# Mutating a nanobody against an MpsC domain protein

The target is the Na+-translocating membrane potential-generating system MpsC domain-containing protein from Clostridiaceae.

Target sequence: MLSKERSKILKIVDEVYKYFIEHTHTCHITSTIDFNEAETNIKFKVRLKDKKEMQDVIEHLDKLFSVQRYREVEELYWNLTGDCYTSDETNLVGMMVDDFKIEAEDEVLRLYLVRRR

Starting nanobody, numbered sequentially: QVQLQESGGGLVQAGGSLRLSCTTSGFTKGLFILSWFRQAPGEEREFVGAIDWLDGTTDYADSVEGRFTISRDNAKNTFYLQMNSLKTEDTAVYYCARSRYYRPGYRSPEAYDVWGQGTQVTVSS

In silico complex, binder last:
Amino acid sequence: MLSKERSKILKIVDEVYKYFIEHTHTCHITSTIDFNEAETNIKFKVRLKDKKEMQDVIEHLDKLFSVQRYREVEELYWNLTGDCYTSDETNLVGMMVDDFKIEAEDEVLRLYLVRRR
Amino acid sequence: QVQLQESGGGLVQAGGSLRLSCTTSGFTKGLFILSWFRQAPGEEREFVGAIDWLDGTTDYADSVEGRFTISRDNAKNTFYLQMNSLKTEDTAVYYCARSRYYRPGYRSPEAYDVWGQGTQVTVSS
């Protein structure tokens, strides 16, 4: 049985995978999840085809995650729908994380997400 | 928008210590690398040290290694530069800076998109 917290973490992971699958040409996505008492760290590694795609993805991820987390809105929305999305044009995954980091080196992009209790 | 404000500068005798603070305000999510730079009159900004905001890993310029320490206080959105065993060569305006993404060459000022106003440190003999 998944806790509500673990279910939200899986939804975050799902939405990020969907993003990479839908918006990049990548053939290789991996992730790790480190569950700790105070926070959960989620890491993604994605191979991108060229510098143009890399730059585009960096800009898109920055916009996606550069939004403030709103715990009250998150709880209300989750209780009503079990989801952080309202539609494809609205992506609320950034509102579920407390911090993020993007690293780009060669053809590899790494995205780090932090969610705190 | 994120804003950085330095404080703690001043006059100190050689061999002394000083602690600089950099307070972050505004939207602080995505503070990837925070760094200290310094600039003496007539010179370019010089890398002093950096901290990775997420994992706390630090890196220092050779000229300050072992004498300066960077730390952070997450609860106060502040990071610090503890300067020990100060030398007259450390006299400069000290700036804190933020990079939003990883970029090769984070020891270069060009990697940073937000800067503080600077605080003067003067080390007298």
């Amino acid at each position: 049985m998944l806790s509500k917290e673990r279910s939200k973490i899986l939804k975050i992971v799902d939405e990020v995978y969907k993003y990479f699958i839908e918006h990049t040409h990548t053939c290789h996505i991996t992730s790790t999840i480190d569950f700790n008492e105070a926070e959960t760290n989620i890491k993604f590694k994605v191979r991108l085809k060229d510098k143009k795609e890399m730059q585009d993805v960096i800009e898109h991820l920055d916009k996606l995650f550069s939004v403030q987390r709103y715990r009250e809105v998150e709880e209300l929305y989750w209780n009503l729908t079990g989801d952080c999305y309202t539609s494809d044009e609205t992506n609320l995954v950034g509102m579920m994380v407390d911090d993020f980091k993007i690293e780009a080196e060669d053809e590899v992009l790494r995205l780090y997400l932090v969610r705190r209790r | 928008q994120v804003q950085l404000q330095e404080s703690g500068g001043g006059l100190v005798q050689a061999g002394g210590s000083l602690r600089l603070s950099c307070t972050t305000s505004g939207f602080t999510k995505g503070l990837f690398i925070l760094s200290w730079f310094r600039q003496a009159p007539g010179e370019e900004r010089e890398f002093v040290g950096a901290i990775d905001w997420l994992d706390g890993t630090t890196d220092y310029a050779d000229s300050v290694e072992g004498r300066f320490t960077i730390s952070r206080d997450n609860a106060k959105n502040t990071f610090y530069l503890q300067m020990n065993s100060l030398k007259t060569e450390d006299t400069a305006v000290y700036y804190c800076a933020r990079s939003r993404y990883y970029r090769p060459g984070y020891r270069s000022p060009e990697a940073y998109d937000v800067w503080g106003q600077g605080t003067q440190v003067t080390v007298s003999s």

Every structure and outcome here is a computed view of the interface, not a laboratory measurement.

## Design 1

Problem: Do p.Leu54Phe and p.Tyr102Trp leave the starting binder's affinity intact?

Solution: No, predicted affinity actually increases, making this the running best. The start has no reliable placement on the target. Now Phe54 in CDR2 rests against target Lys101, Tyr112 and Val114. Trp102 in CDR3 lies against target Glu103 and forms backbone hydrogen bonds with target Ile102 and Ala104. Either larger side chain may help by burying more surface.

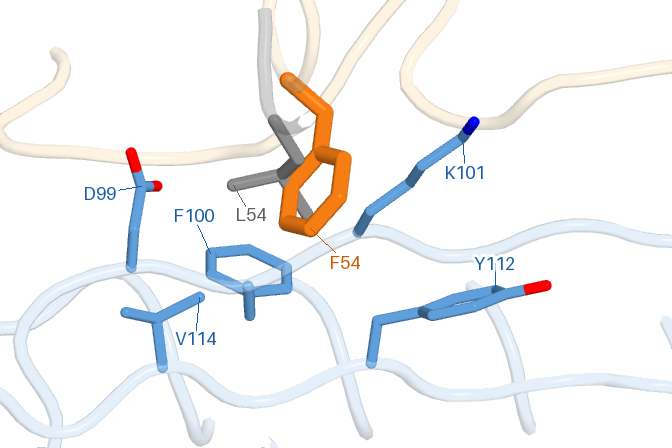
p.Leu54Phe, old side chain gray and new orange, with target Lys101, Tyr112 and Val114 in blue. Only one of the repeated predictions is pictured each time, with dashes for its possible hydrogen bonds; the discussion ignores those that don't recur across predictions.

## Design 2

Problem: Do p.Thr28Ser and p.Ile33Ala make the nanobody bind better?

Solution: No, it is predicted to bind worse, and its placement becomes uncertain. In the running best, Thr28 in CDR1 hydrogen-bonds to the backbone of target Ser66. Binder Ile33 has no consistent target contact, so any contribution is probably indirect, perhaps supporting the loop.

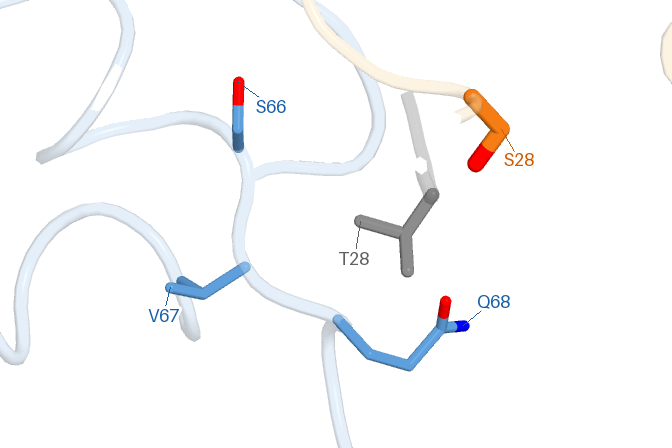
p.Thr28Ser overlaid on the earlier pose, beside target Ser66, Val67 and Gln68.

## Design 3

Problem: Are p.Asp52Ser and p.Arg100Lys likely to make the binder stickier?

Solution: No, it is expected to be far less sticky, and no dependable complex emerges. Both original residues form salt bridges, Asp52 with target Lys101 and Arg100 with target Asp62. Serine lacks the charge and lysine lacks arginine's broad hydrogen-bonding tip, so either could be responsible.

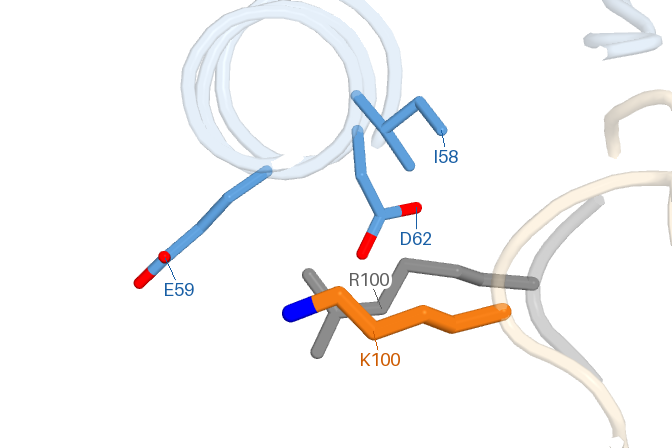
p.Arg100Lys overlaid on the earlier pose, beside target Ile58, Glu59 and Asp62.

## Design 4

Problem: What's the verdict on p.Phe32Asn with p.Arg103Ser?

Solution: Favourable: predicted binding improves greatly, and both join the running best. Phe32 in CDR1 has no lasting contact, whereas Asn32 meets target Lys101 and hydrogen-bonds to the backbone of target Ile102. Binder Phe54 also gains target Asp99. Binder position 103 only grazes target Ala104, before and after. The contacts suggest that a smaller polar residue fits position 32, though the mutations are not tested separately.

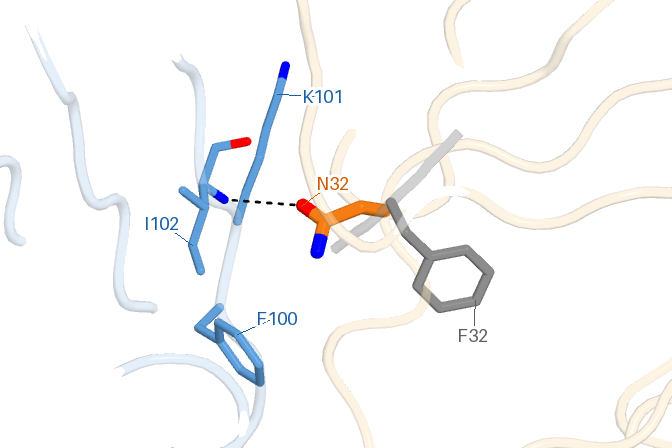
p.Phe32Asn beside target Phe100, Lys101 and Ile102.

## Design 5

Problem: Do p.Phe54Asp and p.Trp102Lys leave affinity intact?

Solution: No, predicted affinity drops. Asp54 forms a salt bridge with target Lys101 but gives up target Asp99, Phe100, Tyr112 and Val114, probably a poor exchange. Lys102 keeps tryptophan's backbone bonds and its contact with target Glu103. Binder Asp113 also comes near target Asp62, a possible repulsion.

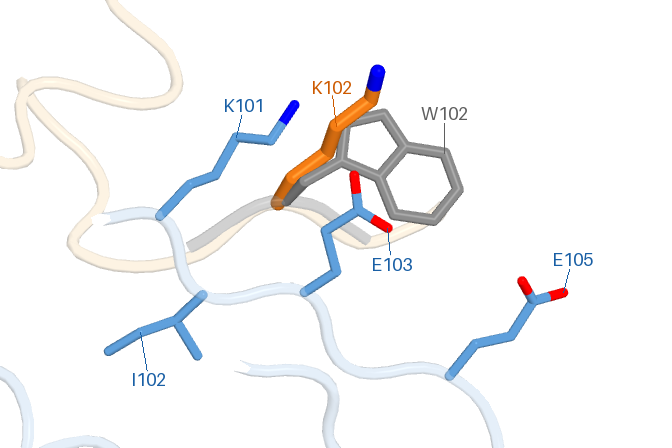
p.Trp102Lys beside target Lys101, Ile102, Glu103 and Glu105.

## Design 6

Problem: Do p.Trp102Arg and p.Pro104Trp improve binding?

Solution: No, modelled binding is far worse. Local contacts do not explain it: Arg102 preserves the backbone pairing, and Trp104 adds a hydrogen bond to proline's neighbour, target Glu105. The cost may lie elsewhere, as binder Thr28 loses target Ser66, binder Phe54 loses target Asp99, and binder Asp52 nears the like-charged target Glu103.

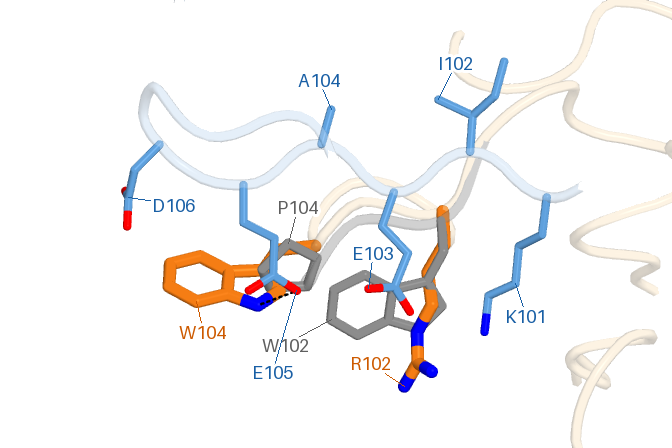
p.Trp102Arg and p.Pro104Trp along target Lys101 through Asp106.

## Design 7

Problem: Are p.Lys29Trp and p.Arg98Lys likely to make the binder stickier?

Solution: No, it is predicted to be far less sticky, with no settled position. In the running best, Lys29 hydrogen-bonds to the backbone of target Phe65, Val67, Gly94 and Val97, an arrangement a bulky ring probably cannot reproduce. Replacing binder Arg98 also puts its salt bridge with target Asp62 at risk.

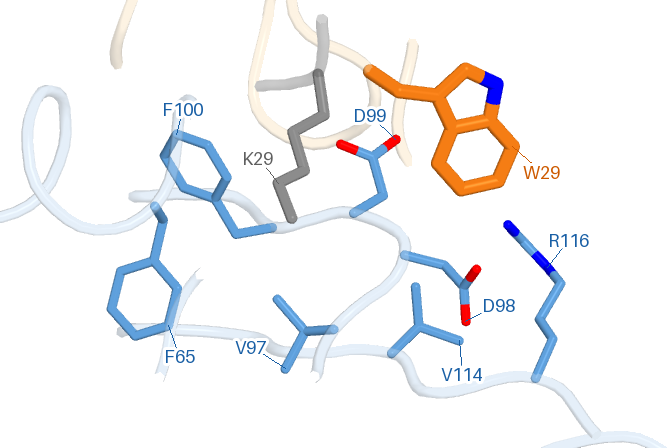
p.Lys29Trp overlaid on the earlier pose, near target Phe65, Val97, Asp99 and Phe100.

## Design 8

Problem: What's the verdict on p.Arg100Leu with p.Ser103Thr?

Solution: Unfavourable, with weaker predicted binding. Leu100 still touches target Ile58 and Asp62 but cannot form the salt bridge, suggesting that packing alone is insufficient here. Thr103, like serine, only brushes target Ala104, while binder Asn32 loses its packing against target Lys101.

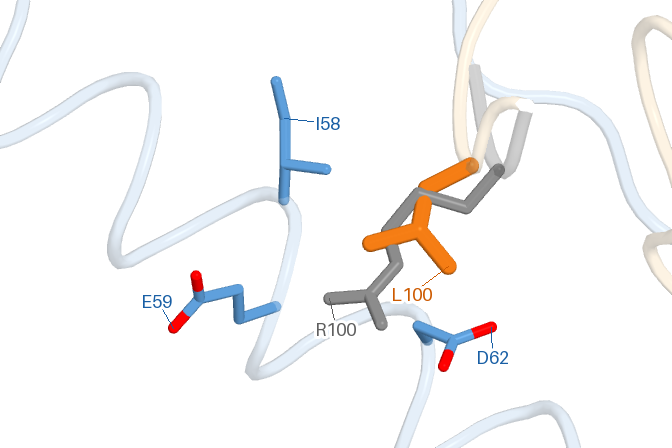
p.Arg100Leu beside target Ile58, Glu59 and Asp62.

## Design 9

Problem: Do p.Gly30Phe and p.Arg100Tyr leave affinity intact?

Solution: No, computed affinity drops sharply, and the binder cannot be placed reliably. Its Gly30 normally makes a backbone hydrogen bond to target Asp99, a close approach that may leave no room for a ring. Tyr100 also lacks the charge that pairs arginine with target Asp62.

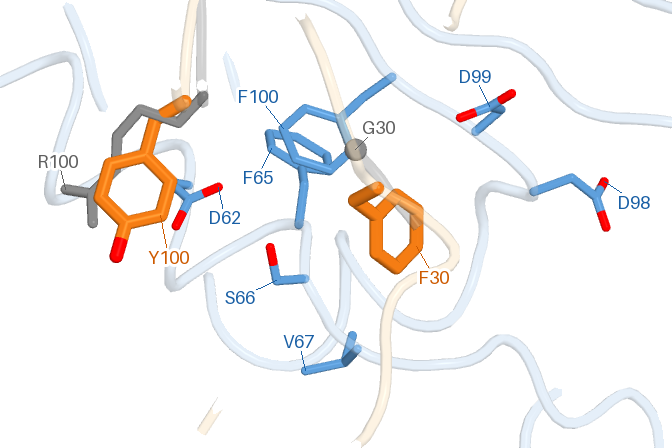
p.Gly30Phe and p.Arg100Tyr near target Asp62, Phe65, Asp99 and Phe100.

## Design 10

Problem: Do p.Asp52Glu and p.Arg98Lys make the nanobody bind better?

Solution: No, it is predicted to bind worse. Glu52 keeps the salt bridge with target Lys101 but loses the packing there and approaches the negative target Glu103. Lys98 loses arginine's bridge to target Asp62. Both mutations conserve charge, so length and shape appear to matter too.

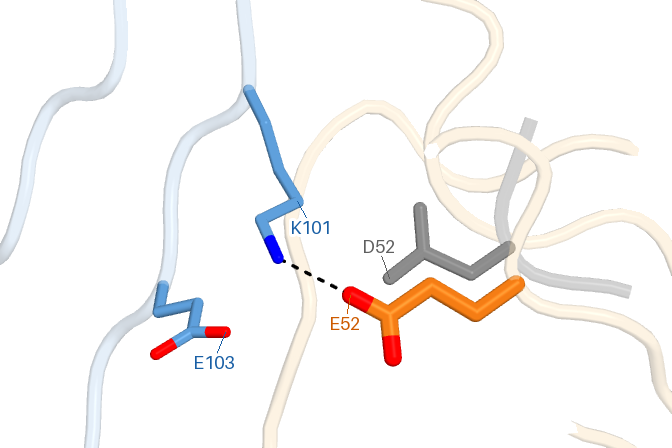
p.Asp52Glu beside target Lys101 and Glu103.

## Design 11

Problem: Are p.Asn32Met and p.Tyr101His likely to make the binder stickier?

Solution: No, it is expected to be far less sticky. Met32 touches target Phe100 and Lys101 but lacks asparagine's bond to target Ile102. His101 retains target Ile58 and Ile102 but loses tyrosine's contact with target Ala104. The longer, nonpolar methionine or the smaller ring could be at fault.

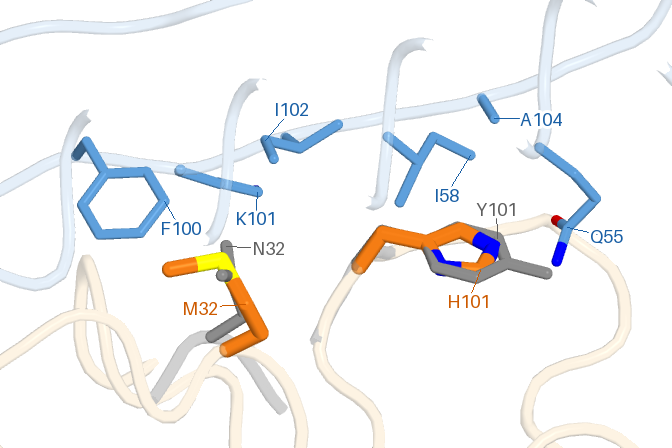
p.Tyr101His and p.Asn32Met near target Ile58, Phe100, Lys101, Ile102 and Ala104.

## Design 12

Problem: What's the verdict on p.Thr28Gln with p.Phe54Leu?

Solution: Neutral: predicted binding is about the same, and the running best stands. Gln28 trades threonine's bond to target Ser66 for packing against target Val67 and Gln68. Leu54 keeps target Asp99, Lys101 and Val114 but loses target Phe100 and Tyr112, while binder Asp52 nears target Glu103. Leucine may be hydrophobic enough, or the mutations may offset each other.

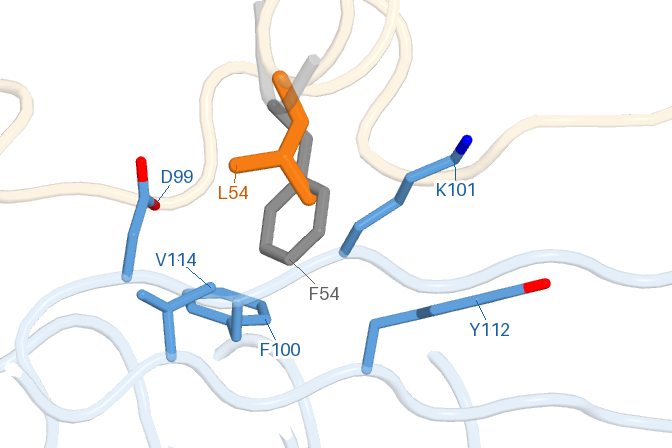
p.Phe54Leu beside target Asp99, Phe100, Lys101, Tyr112 and Val114.

## Design 13

Problem: Do p.Phe27Leu and p.Asn32Thr leave affinity intact?

Solution: No, predicted affinity actually rises, and both enter the running best. Leu27 settles against target Ser66, Val67 and Gln68, where phenylalanine has no stable contact. Thr32 stays against target Lys101. Binder Lys29 adds packing with target Val97 and Asp98, and binder Trp102 with target Glu105. These gains seem to outweigh the hydrogen bonds lost from binder positions 28 and 32.

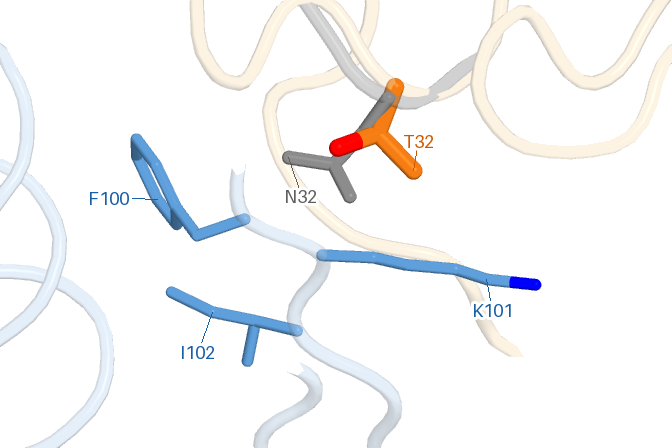
p.Asn32Thr beside target Phe100, Lys101 and Ile102.

## Design 14

Problem: Do p.Leu27Val and p.Gly30Tyr improve binding?

Solution: No, modelled binding is far worse. Val27, perhaps too short, loses the target's Ser66 to Gln68 loop. Tyr30 gives up glycine's backbone bond and only skims target Asp99 and Phe100, again suggesting that bulk fits poorly here. Binder Trp102 also loses target Glu105.

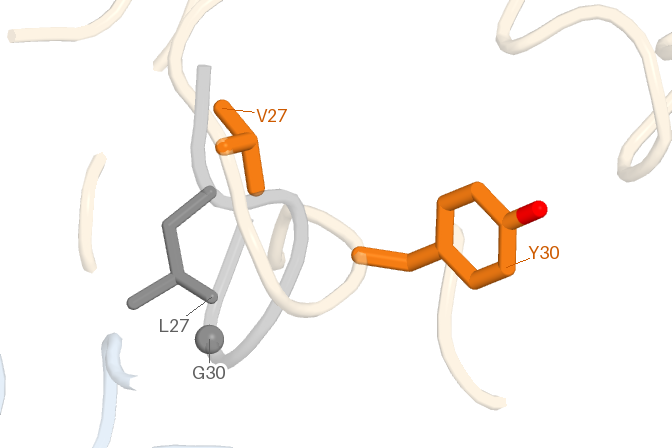
p.Gly30Tyr and p.Leu27Val, with the old binder overlaid on the new pose and no target residue near enough to draw.

## Design 15

Problem: Are p.Phe54Asn and p.Tyr101Val likely to make the binder stickier?

Solution: No, it is predicted to be less sticky. Of phenylalanine's partners, Asn54 keeps only target Lys101. Val101 holds target Ile58 and Ile102 and adds target Glu103, but loses target Ala104 and tyrosine's hydrogen bond to target Gln55. Both smaller residues probably cover the surface less well.

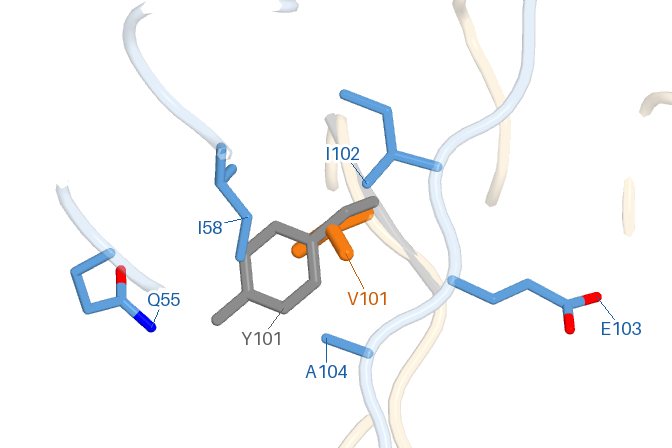
p.Tyr101Val beside target Gln55, Ile58, Ile102, Glu103 and Ala104.

## Design 16

Problem: What's the verdict on p.Asp55Glu with p.Tyr101Glu?

Solution: Unfavourable, with much weaker predicted binding. Glu55 turns a glancing contact with target Lys101 into a salt bridge, but binder Thr32 loses that lysine. Glu101 gives up target Gln55 and Ala104 and sets a charge against the hydrophobic target Ile58 and Ile102, which is probably costly.

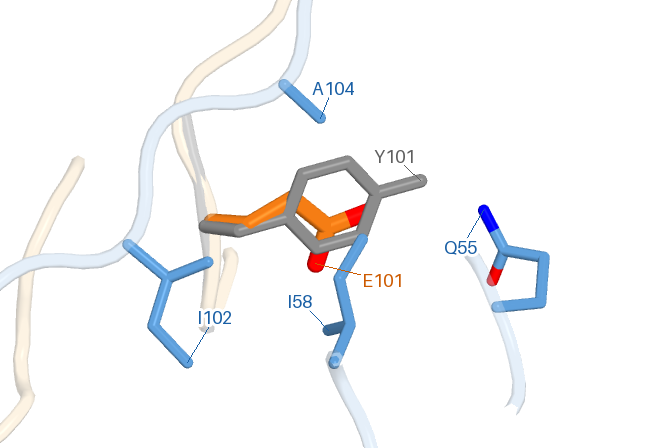
p.Tyr101Glu beside target Gln55, Ile58, Ile102 and Ala104.

## Design 17

Problem: Do p.Lys29Val and p.Thr32Asp leave affinity intact?

Solution: No, predicted affinity falls steeply, and the complex becomes uncertain. Val29 cannot supply lysine's side-chain hydrogen bonds to the target backbone. Asp32 brings a charge where threonine rests against target Lys101, and burying it may cost more than any attraction repays.

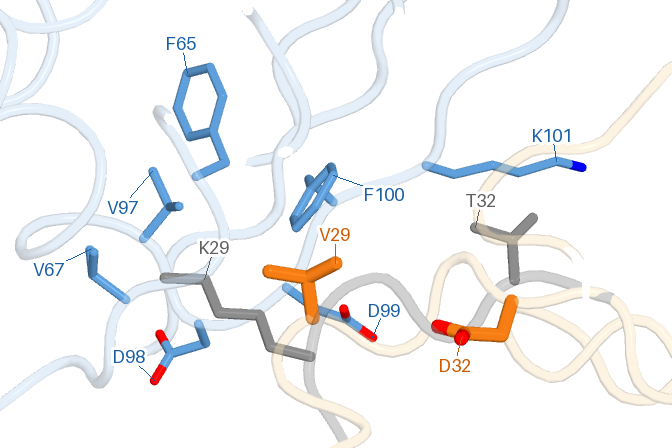
p.Lys29Val and p.Thr32Asp overlaid on the earlier pose, near target Phe65, Val67, Val97 and Lys101.

## What this target wants

The overall best is design 13, predicted to bind far better than the start, with a confidently modelled interface. Relative to the start, it carries p.Phe27Leu, p.Phe32Thr, p.Leu54Phe, p.Tyr102Trp and p.Arg103Ser.

Final sequence: QVQLQESGGGLVQAGGSLRLSCTTSGLTKGLTILSWFRQAPGEEREFVGAIDWFDGTTDYADSVEGRFTISRDNAKNTFYLQMNSLKTEDTAVYYCARSRYWSPGYRSPEAYDVWGQGTQVTVSS

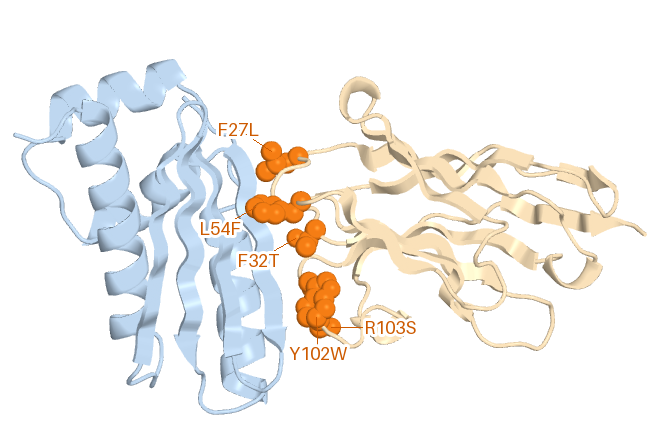
The final complex, target pale blue and binder pale orange, with side chains that differ from the start as orange spheres.

Because mutations come in pairs, preferences at single positions are inferences. In CDR1, the predictions favour Lys29 for bonding to the target backbone, Gly30 beside target Asp99, Leu27 against the target's Ser66 to Gln68 loop, and a small, neutral, polar residue at position 32.

In CDR2, they favour Asp52 paired with target Lys101, and a hydrophobic residue such as Phe54 over target Tyr112 and Val114. In CDR3, they favour arginines at 98 and 100 near target Asp62, Tyr101 spanning target Gln55, Ile58 and Ile102, and Trp102 paired by its backbone with the target strand at Ile102 and Ala104.

On the binder, the predictions argue against replacing Lys29, adding bulk at 30, placing small polar residues at 54, or introducing charge at 101 or 102. Even swaps that conserve charge at the salt bridges appear only in designs with weaker predicted binding.